Q: The target is an NLP/P60 protein from Bacteroidota, possibly a single domain of it: MPLNVYNQQAVDQIISKRELVLQNAEKYLGLRYRSKVEKAIFDCSGFVKYILAKVDTRVTRSSVTQIHDGKRVKEVKDARPGDIIVFKGRNQHNNRPGHVGLVHHFQNDTLYFIHSSVSKGITIDHLYEPYYKNRFLQIRDVIGTE

The starting minibinder is: QSLQDLLDDYIGYRLTRMIAFYGRRGDEETADRLETVSEAYDADASPEQVGEAARDYLEALRAKRAARQ

The two are predicted to dock like this:
């Protein structure tokens, strides 16, 4: 077997913890809001907690408390796959958290996140959609370098 | 600051306190169901969707009460 084959197979098998988060989360794309998976209920924060648990990362259960998990990512551009993205709830003039998701990727300087949406189920949305842009609060690094 | 915003903040506050109450009692199932109601409400879900979450909460609560009798 030529060295090119071995190198390609090795590269194909290297999977980071953050990439595993995305792969596990993507398995549930299209599942409706509040779907029950094992012992978890896939509201927004339950989905985040369940997926992170698959990579041995423990977070709290509620969107209201997940804003305090891990370390704050200072700037949106520094977010990485698997970071928690936190949004305001119903009253956008109040900084009380009401929604969360997992950072997915950047495209054209726009952050995309995967989340359990009431209206669309498990889906990927982007931060510069006006609804999410106006409700953005913080990003939390709960995985770290591992 | 509208009256609707104040009412929404009060509802959110009350739901948060109820979730914490059941969590402190070790009733994580009831707290989980209430969390879903709170998040559906925060997402401006339809009355039908909020109602589904609320019925799941009430059913879980009734089942727990029946098991203690």
């Amino acid at each position: 077997m030529p060295l090119n084959v071995y190198n390609q197979q090795a590269v194909d098998q290297i999977i980071s913890k953050r990439e595993l988060v995305l792969q596990n989360a993507e398995k549930y794309l299209g599942l409706r809001y509040r779907s029950k998976v094992e012992k978890a209920i896939f509201d927004c924060s339950g989905f985040v907690k369940y997926i992170l648990a698959k990579v041995d990362t423990r977070v709290t259960r509620s969107s209201v408390t997940q804003i305090h998990d891990g370390k704050r990512v200072k700037e949106v551009k520094d977010a990485r796959p698997g970071d928690i993205i936190v949004f305001k709830g119903r009253n956008q003039h109040n900084n009380r958290p009401g929604h969360v998701g997992l950072v997915h990727h950047f495209q054209n300087d726009t952050l995309y996140f995967i989340h359990s949406s009431v209206s669309k189920g498990i889906t990927i949305d982007h931060l510069y959609e006006p609804y999410y842009k106006n409700r953005f609060l913080q990003i939390r690094d709960v995985i770290g370098t591992e | 600051q509208s009256l609707q915003d104040l009412l929404d903040d009060y509802i959110g506050y009350r739901l948060t306190r109820m979730i914490a109450f059941y969590g402190r009692r070790g009733d994580e199932e009831t707290a989980d169901r209430l969390e879903t109601v709170s998040e559906a409400y925060d997402a401006d879900a339809s009355p039908e969707q909020v109602g589904e979450a609320a019925r799941d909460y009430l059913e879980a609560l009734r089942a727990k009460r029946a098991a203690r009798q």

A: All structures and binding outcomes here are computed by a model rather than measured.

Q: What does T16D do in the binder's first helix?

A: The modelled interaction gets stronger. Threonine hydrogen-bonds to the target's R96, while aspartate forms a salt bridge with it, so pairing opposite charges probably helps. The binder's E52 also gains a bridge to target R34. This design becomes the parent, the base for further swaps.

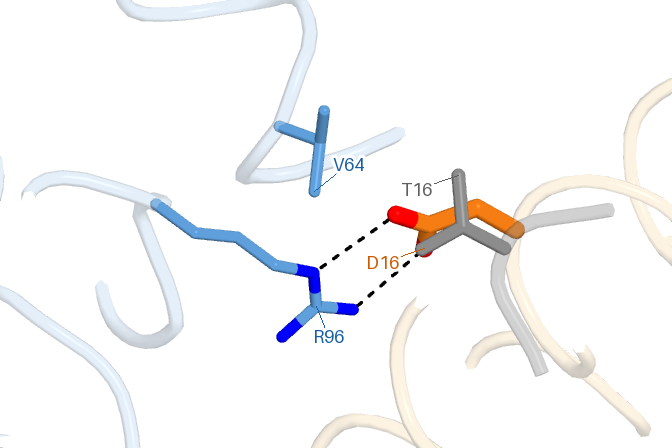
T16D near target V64 and R96, with the old side chain gray, the new one orange and target residues blue. Here and below, any dashes link polar atoms that lie close in one sampled model; the text counts only contacts that most of the models share.

Q: How about G12S in helix 1 with E39D in helix 2?

A: This design is more likely to bind, by the model. Serine rests against target R96, which glycine only grazes. The shorter acid at 39 gives up hydrogen bonds to target S45 and gains one to target Y33, still bonding to the backbone of C44. Either swap could be responsible, and both carry forward.

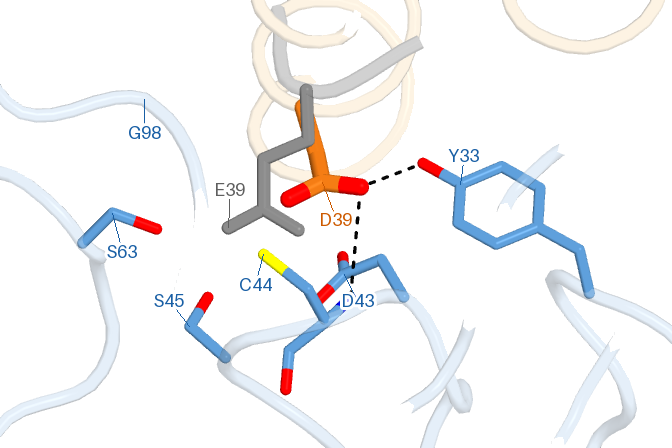
E39D among target Y33, D43, C44, S45, S63 and G98.

Q: And D9E in helix 1 with Q49R in helix 3?

A: Binding becomes far less likely, by the model, which cannot place the binder reliably. In the parent, D9 hydrogen-bonds to target N91 and N94, and Q49 to the backbone of target V118. Longer side chains may spoil either fit. The parent stays.

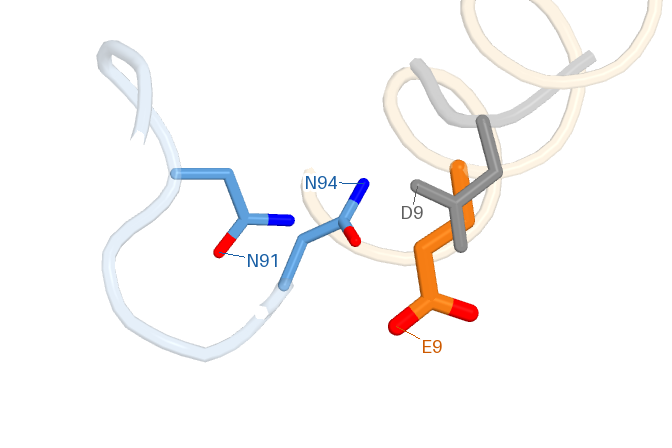
D9E beside target N91 and N94.

Q: What comes of D39N and A43G, both in helix 2?

A: The modelled interaction weakens, so neither is kept. Asparagine removes a like-charge clash with target D43 and hydrogen-bonds to D43, S45 and S63, but lets go of target Y33. Glycine, like alanine, only brushes target V118 and Y131, and may loosen the helix. The binder's D44 also loses its salt bridge to target R90.

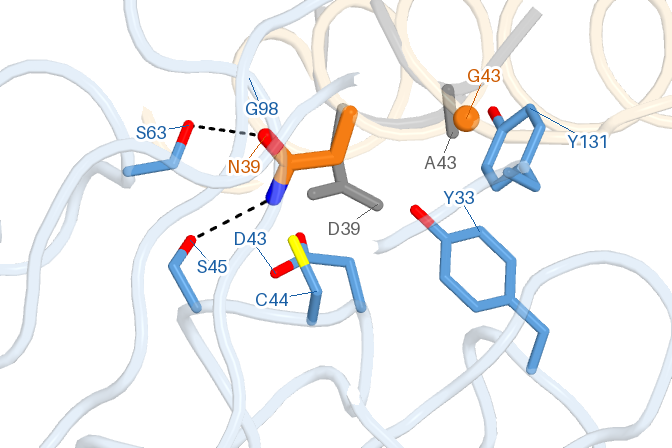
D39N and A43G with target Y33, D43, C44, S45, S63, G98 and Y131.

Q: What about D56R in helix 3?

A: By the model, the design is much less likely to bind. A salt bridge to target R34 gives way to two positive charges close together, a plausible penalty in this pose. The binder's E52 loses its bridge to R34 too, and Q49 its bond to target V118. The parent is unchanged.

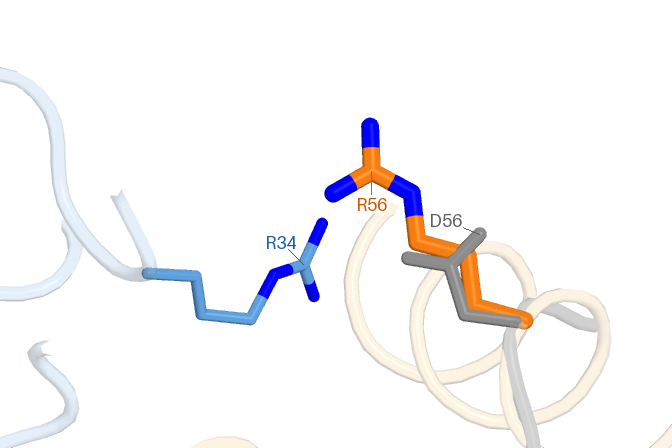
D56R beside target R34.

Q: How do D9Y and E35K fare?

A: The modelled interaction gets far weaker, with no trustworthy arrangement of the two chains. Tyrosine replaces the aspartate bonded to target N91 and N94. Lysine puts a positive charge where helix 2 lies against target R61 and S62, and may be repelled by the arginine. Both are dropped, with the blame unresolved.

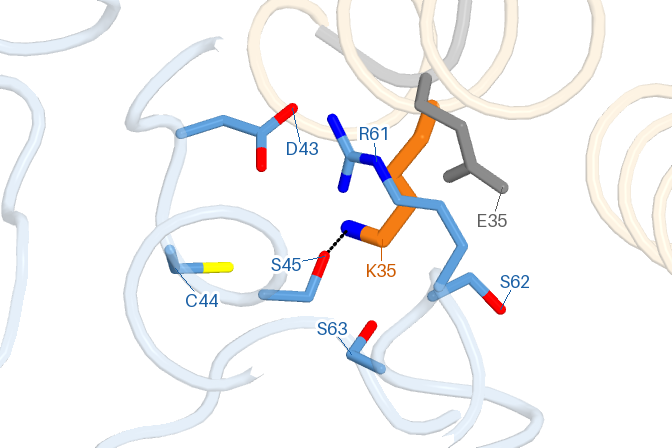
E35K near target D43, C44, S45, R61, S62 and S63.

Q: And Y41F in helix 2?

A: The modelled interaction is essentially unchanged. Both rings lie against target R90, and both residues hydrogen-bond to it through their backbone, so the hydroxyl seems dispensable here. The parent keeps tyrosine.

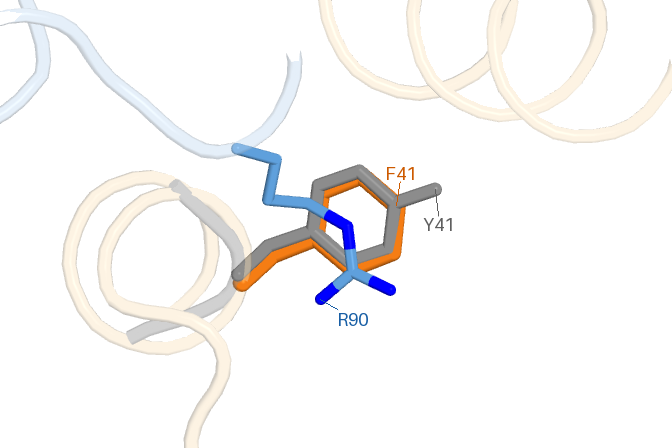
Y41F beside target R90.

Q: What happens with R33L in helix 2 and D56Y?

A: The design is less likely to bind, by the model. Leucine removes a positive charge near target K36 but makes only glancing contact with target I41. Tyrosine leans on target R34 without aspartate's salt bridge, and the binder's Q49 and A40 lose contacts. These losses may outweigh the relief, and neither swap stays.

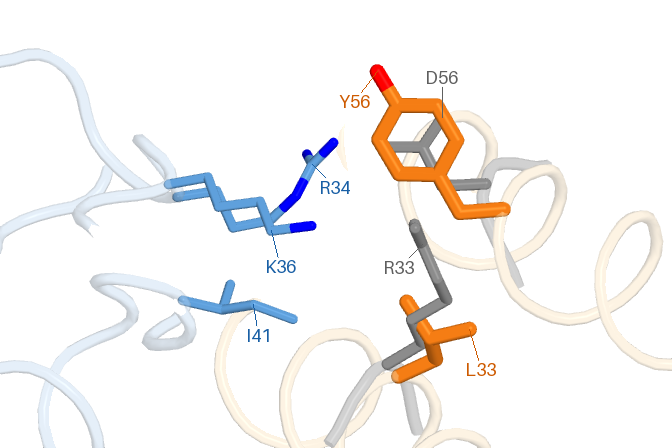
D56Y and R33L with target R34, K36 and I41.

Q: What about the neighbouring swaps A40S and Y41N?

A: The modelled interaction weakens sharply, and the binder's placement becomes uncertain. In the parent, which stays, A40 sits against target Y33 and Y41 against target R90. Small polar side chains may serve these contacts poorly, and both are less suited to a helix.

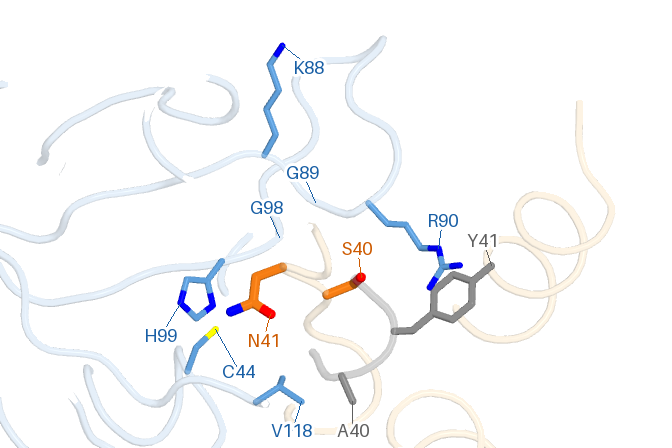
Y41N and A40S laid onto the parent's pose, with target C44, K88, G89, R90, G98, H99 and V118.

Q: And E35Q alone?

A: Binding is less likely, by the model, and the swap is dropped. Glutamine touches target R61 and S62 just as glutamate does, but has no negative charge to complement the arginine, which may be the cost. The binder's D39 and A40 also lose contact with target Y33.

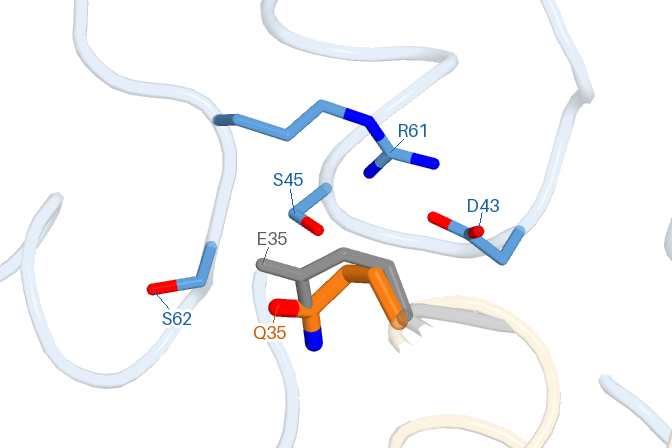
E35Q near target D43, S45, R61 and S62.

Q: How does A40L do with A54V in helix 3?

A: The modelled interaction strengthens. Leucine loses alanine's backbone hydrogen bond to target Y33, but its larger nonpolar side chain reaches both Y33 and V118. Position 54 has no lasting target contact as either residue. Leucine's packing is a plausible cause, though valine could act through the binder's fold. Both enter the parent.

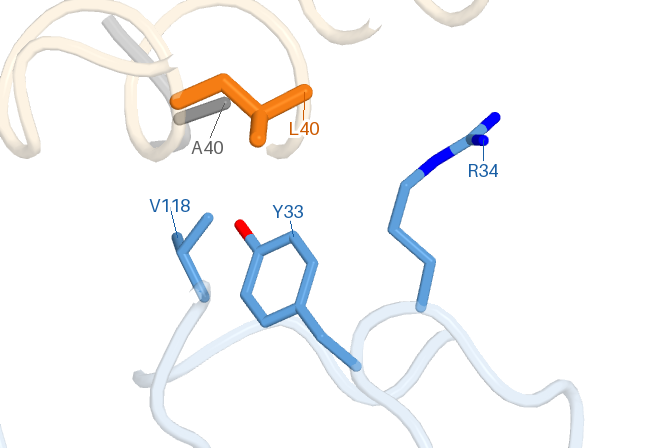
A40L with target Y33, R34 and V118.

Q: What does D56R do on this parent?

A: The design is more likely to bind, by the model, and the swap is kept. The salt bridge to target R34 goes again, but this time arginine makes no steady target contact. The binder's R33 now lies against R34 despite their like charges, and its D32 against target I41. L40 and V54 may permit a different seating, though the contacts don't clearly explain the gain.

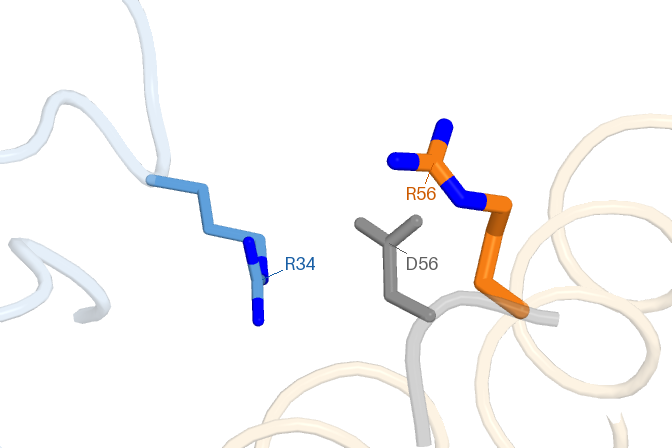
D56R and target R34.

Q: What about D16K with D39E?

A: By the model, binding is far less likely, and no dependable complex emerges. Lysine puts a positive charge where D16 pairs with target R96, probably turning attraction into repulsion. Glutamate lengthens the side chain bonded to target Y33, although earlier designs accommodate it. Neither is kept.

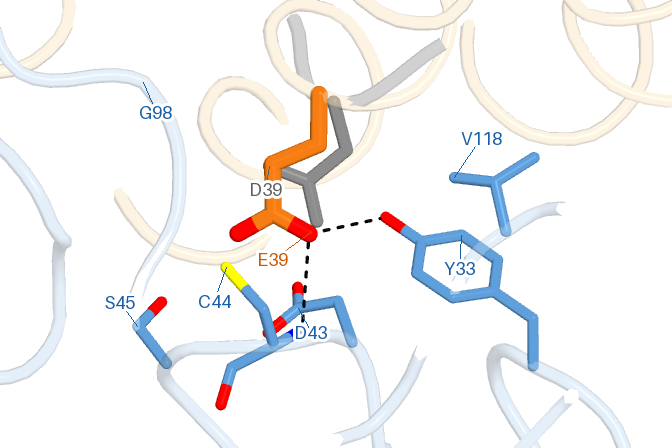
D39E among target Y33, D43, C44, S45, G98 and V118.

Q: And S12G with E35M?

A: The modelled interaction gets much weaker, so the parent stands. Glycine exchanges serine's packing on target R96 for a backbone hydrogen bond. Methionine lies against target R61 and S62 but lacks glutamate's charge and its hydrogen bond to S62. That loss would fit the E35Q result, though glycine may contribute.

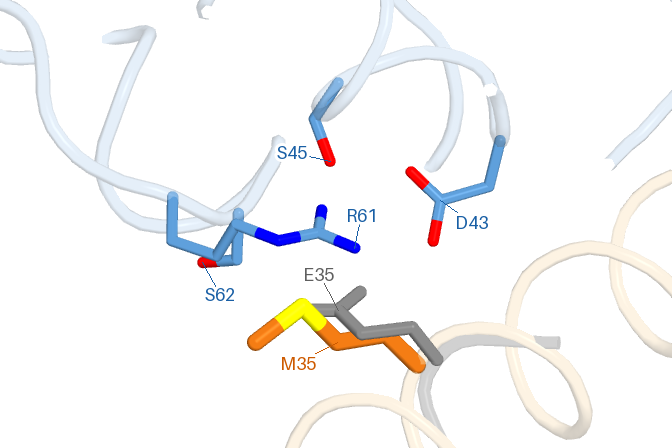
E35M near target D43, S45, R61 and S62.

Q: What does D5E do in helix 1?

A: It makes the design far less likely to bind, by the model. Both acids touch target N91 and hydrogen-bond to target H93, so the local contacts don't explain it. Farther away, the binder's D32 and R33 lose their packing on target I41 and R34, hinting at a shifted pose. Aspartate stays.

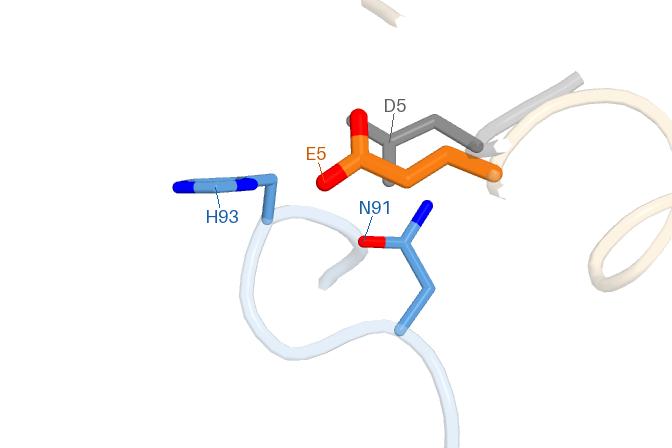
D5E beside target N91 and H93.

Q: How about R33F with E35K?

A: The modelled interaction is far weaker, and the model finds no convincing fit. Phenylalanine replaces the arginine resting on target R34, and lysine the glutamate bonded to target S62. Both designs carrying K35 fare this way, which casts suspicion on it without isolating it. The parent remains.

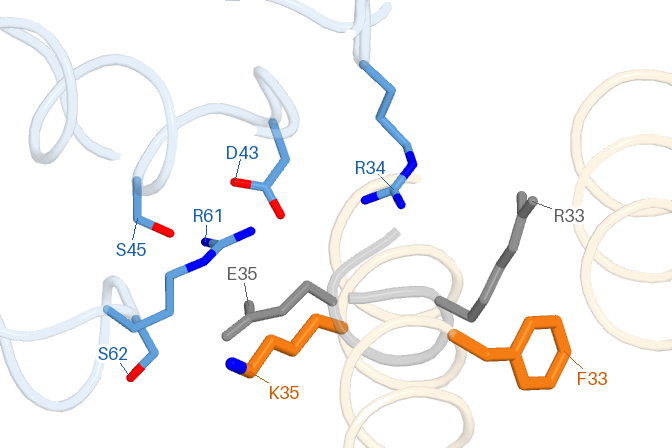
E35K and R33F with target R34, D43, S45, R61 and S62.

Q: And S38R with A43E, both in helix 2?

A: Binding is much less likely, by the model, with the docking left uncertain. The parent's S38 hydrogen-bonds to target R96, where another arginine could crowd and repel it. A43 sits against target V118, a nonpolar contact probably ill suited to glutamate. Both swaps are discarded.

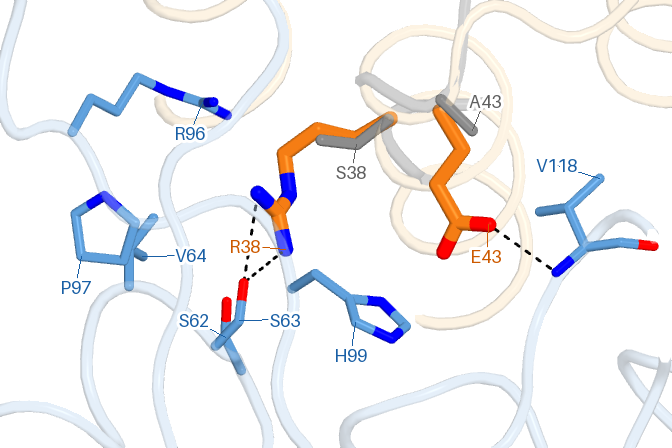
A43E and S38R with target S62, S63, V64, R96, P97, H99 and V118.

Q: What comes of D16S with D44F, in the loop after helix 2?

A: The modelled interaction weakens greatly, leaving no reliable pose. The parent's D16 and D44 form salt bridges with target R96 and R90 respectively, and neither replacement can do that. Losing both bridges is a likely cause, and the swaps are dropped.

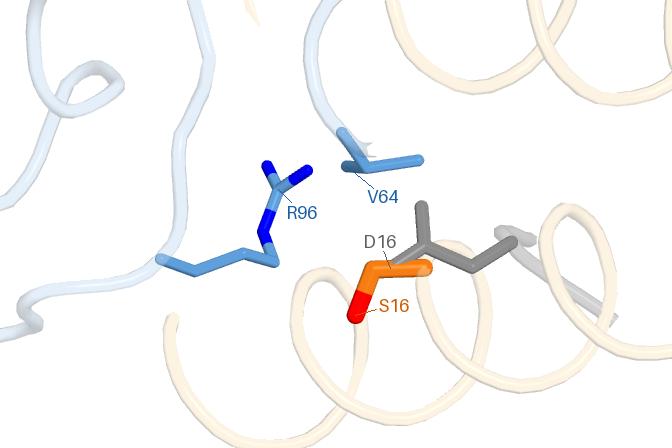
D16S near target V64 and R96.

Q: And E35I with D42F in helix 2?

A: The design is far less likely to bind, by the model, and has no credible placement. Isoleucine cannot keep E35's side-chain bond to target S62. D42 nestles against target G89 and G98, bonds to the backbone of R90 and pairs with R96, a snug polar site where phenylalanine probably fits badly. Neither is kept.

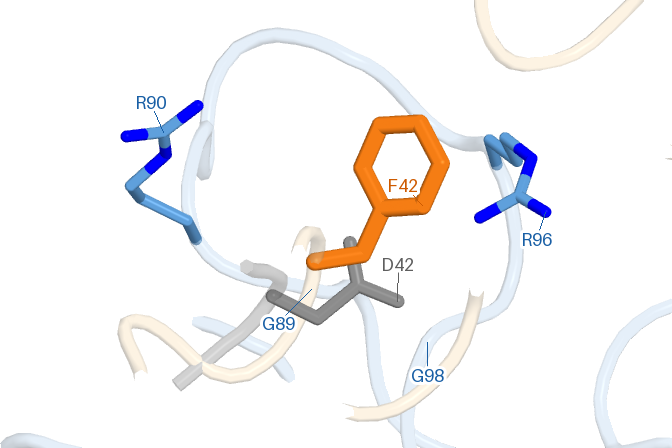
D42F among target G89, R90, R96 and G98.

Q: Which design comes out best overall?

A: The one carrying G12S, T16D, E39D, A40L, A54V and D56R. It is far more likely to bind than the starting design, by the model, and its interface is predicted with confidence. Its sequence is: QSLQDLLDDYISYRLDRMIAFYGRRGDEETADRLETVSDLYDADASPEQVGEAVRRYLEALRAKRAARQ

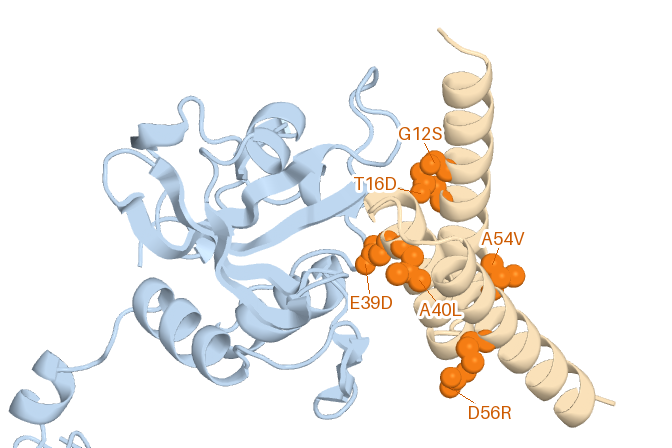
The whole final complex, with the target pale blue, the binder pale orange and side chains that differ from the start as orange spheres.

Q: What does this target want from a binder?

A: The predictions favor acids facing its arginines: binder D16 and D42 at target R96, D8 and D44 at R90, and D32 at R61. They also favor short acids at binder positions 5 and 9 along the target's N91 loop, glutamate at 35 beside target S62, and aspartate at 39 by target Y33. Serines at binder positions 12 and 38 sit against target R96, an aromatic ring at 41 rests on R90, and leucine at 40 and alanine at 43 meet V118. Many of these preferences rest on paired swaps or on contacts alone.

The predictions argue against positive charges facing target R96 or R61, removing the acid at binder position 35, lengthening the one at 5, and probably adding bulk at 42. Binder position 56 depends on its surroundings, with arginine favored only once L40 and V54 are present.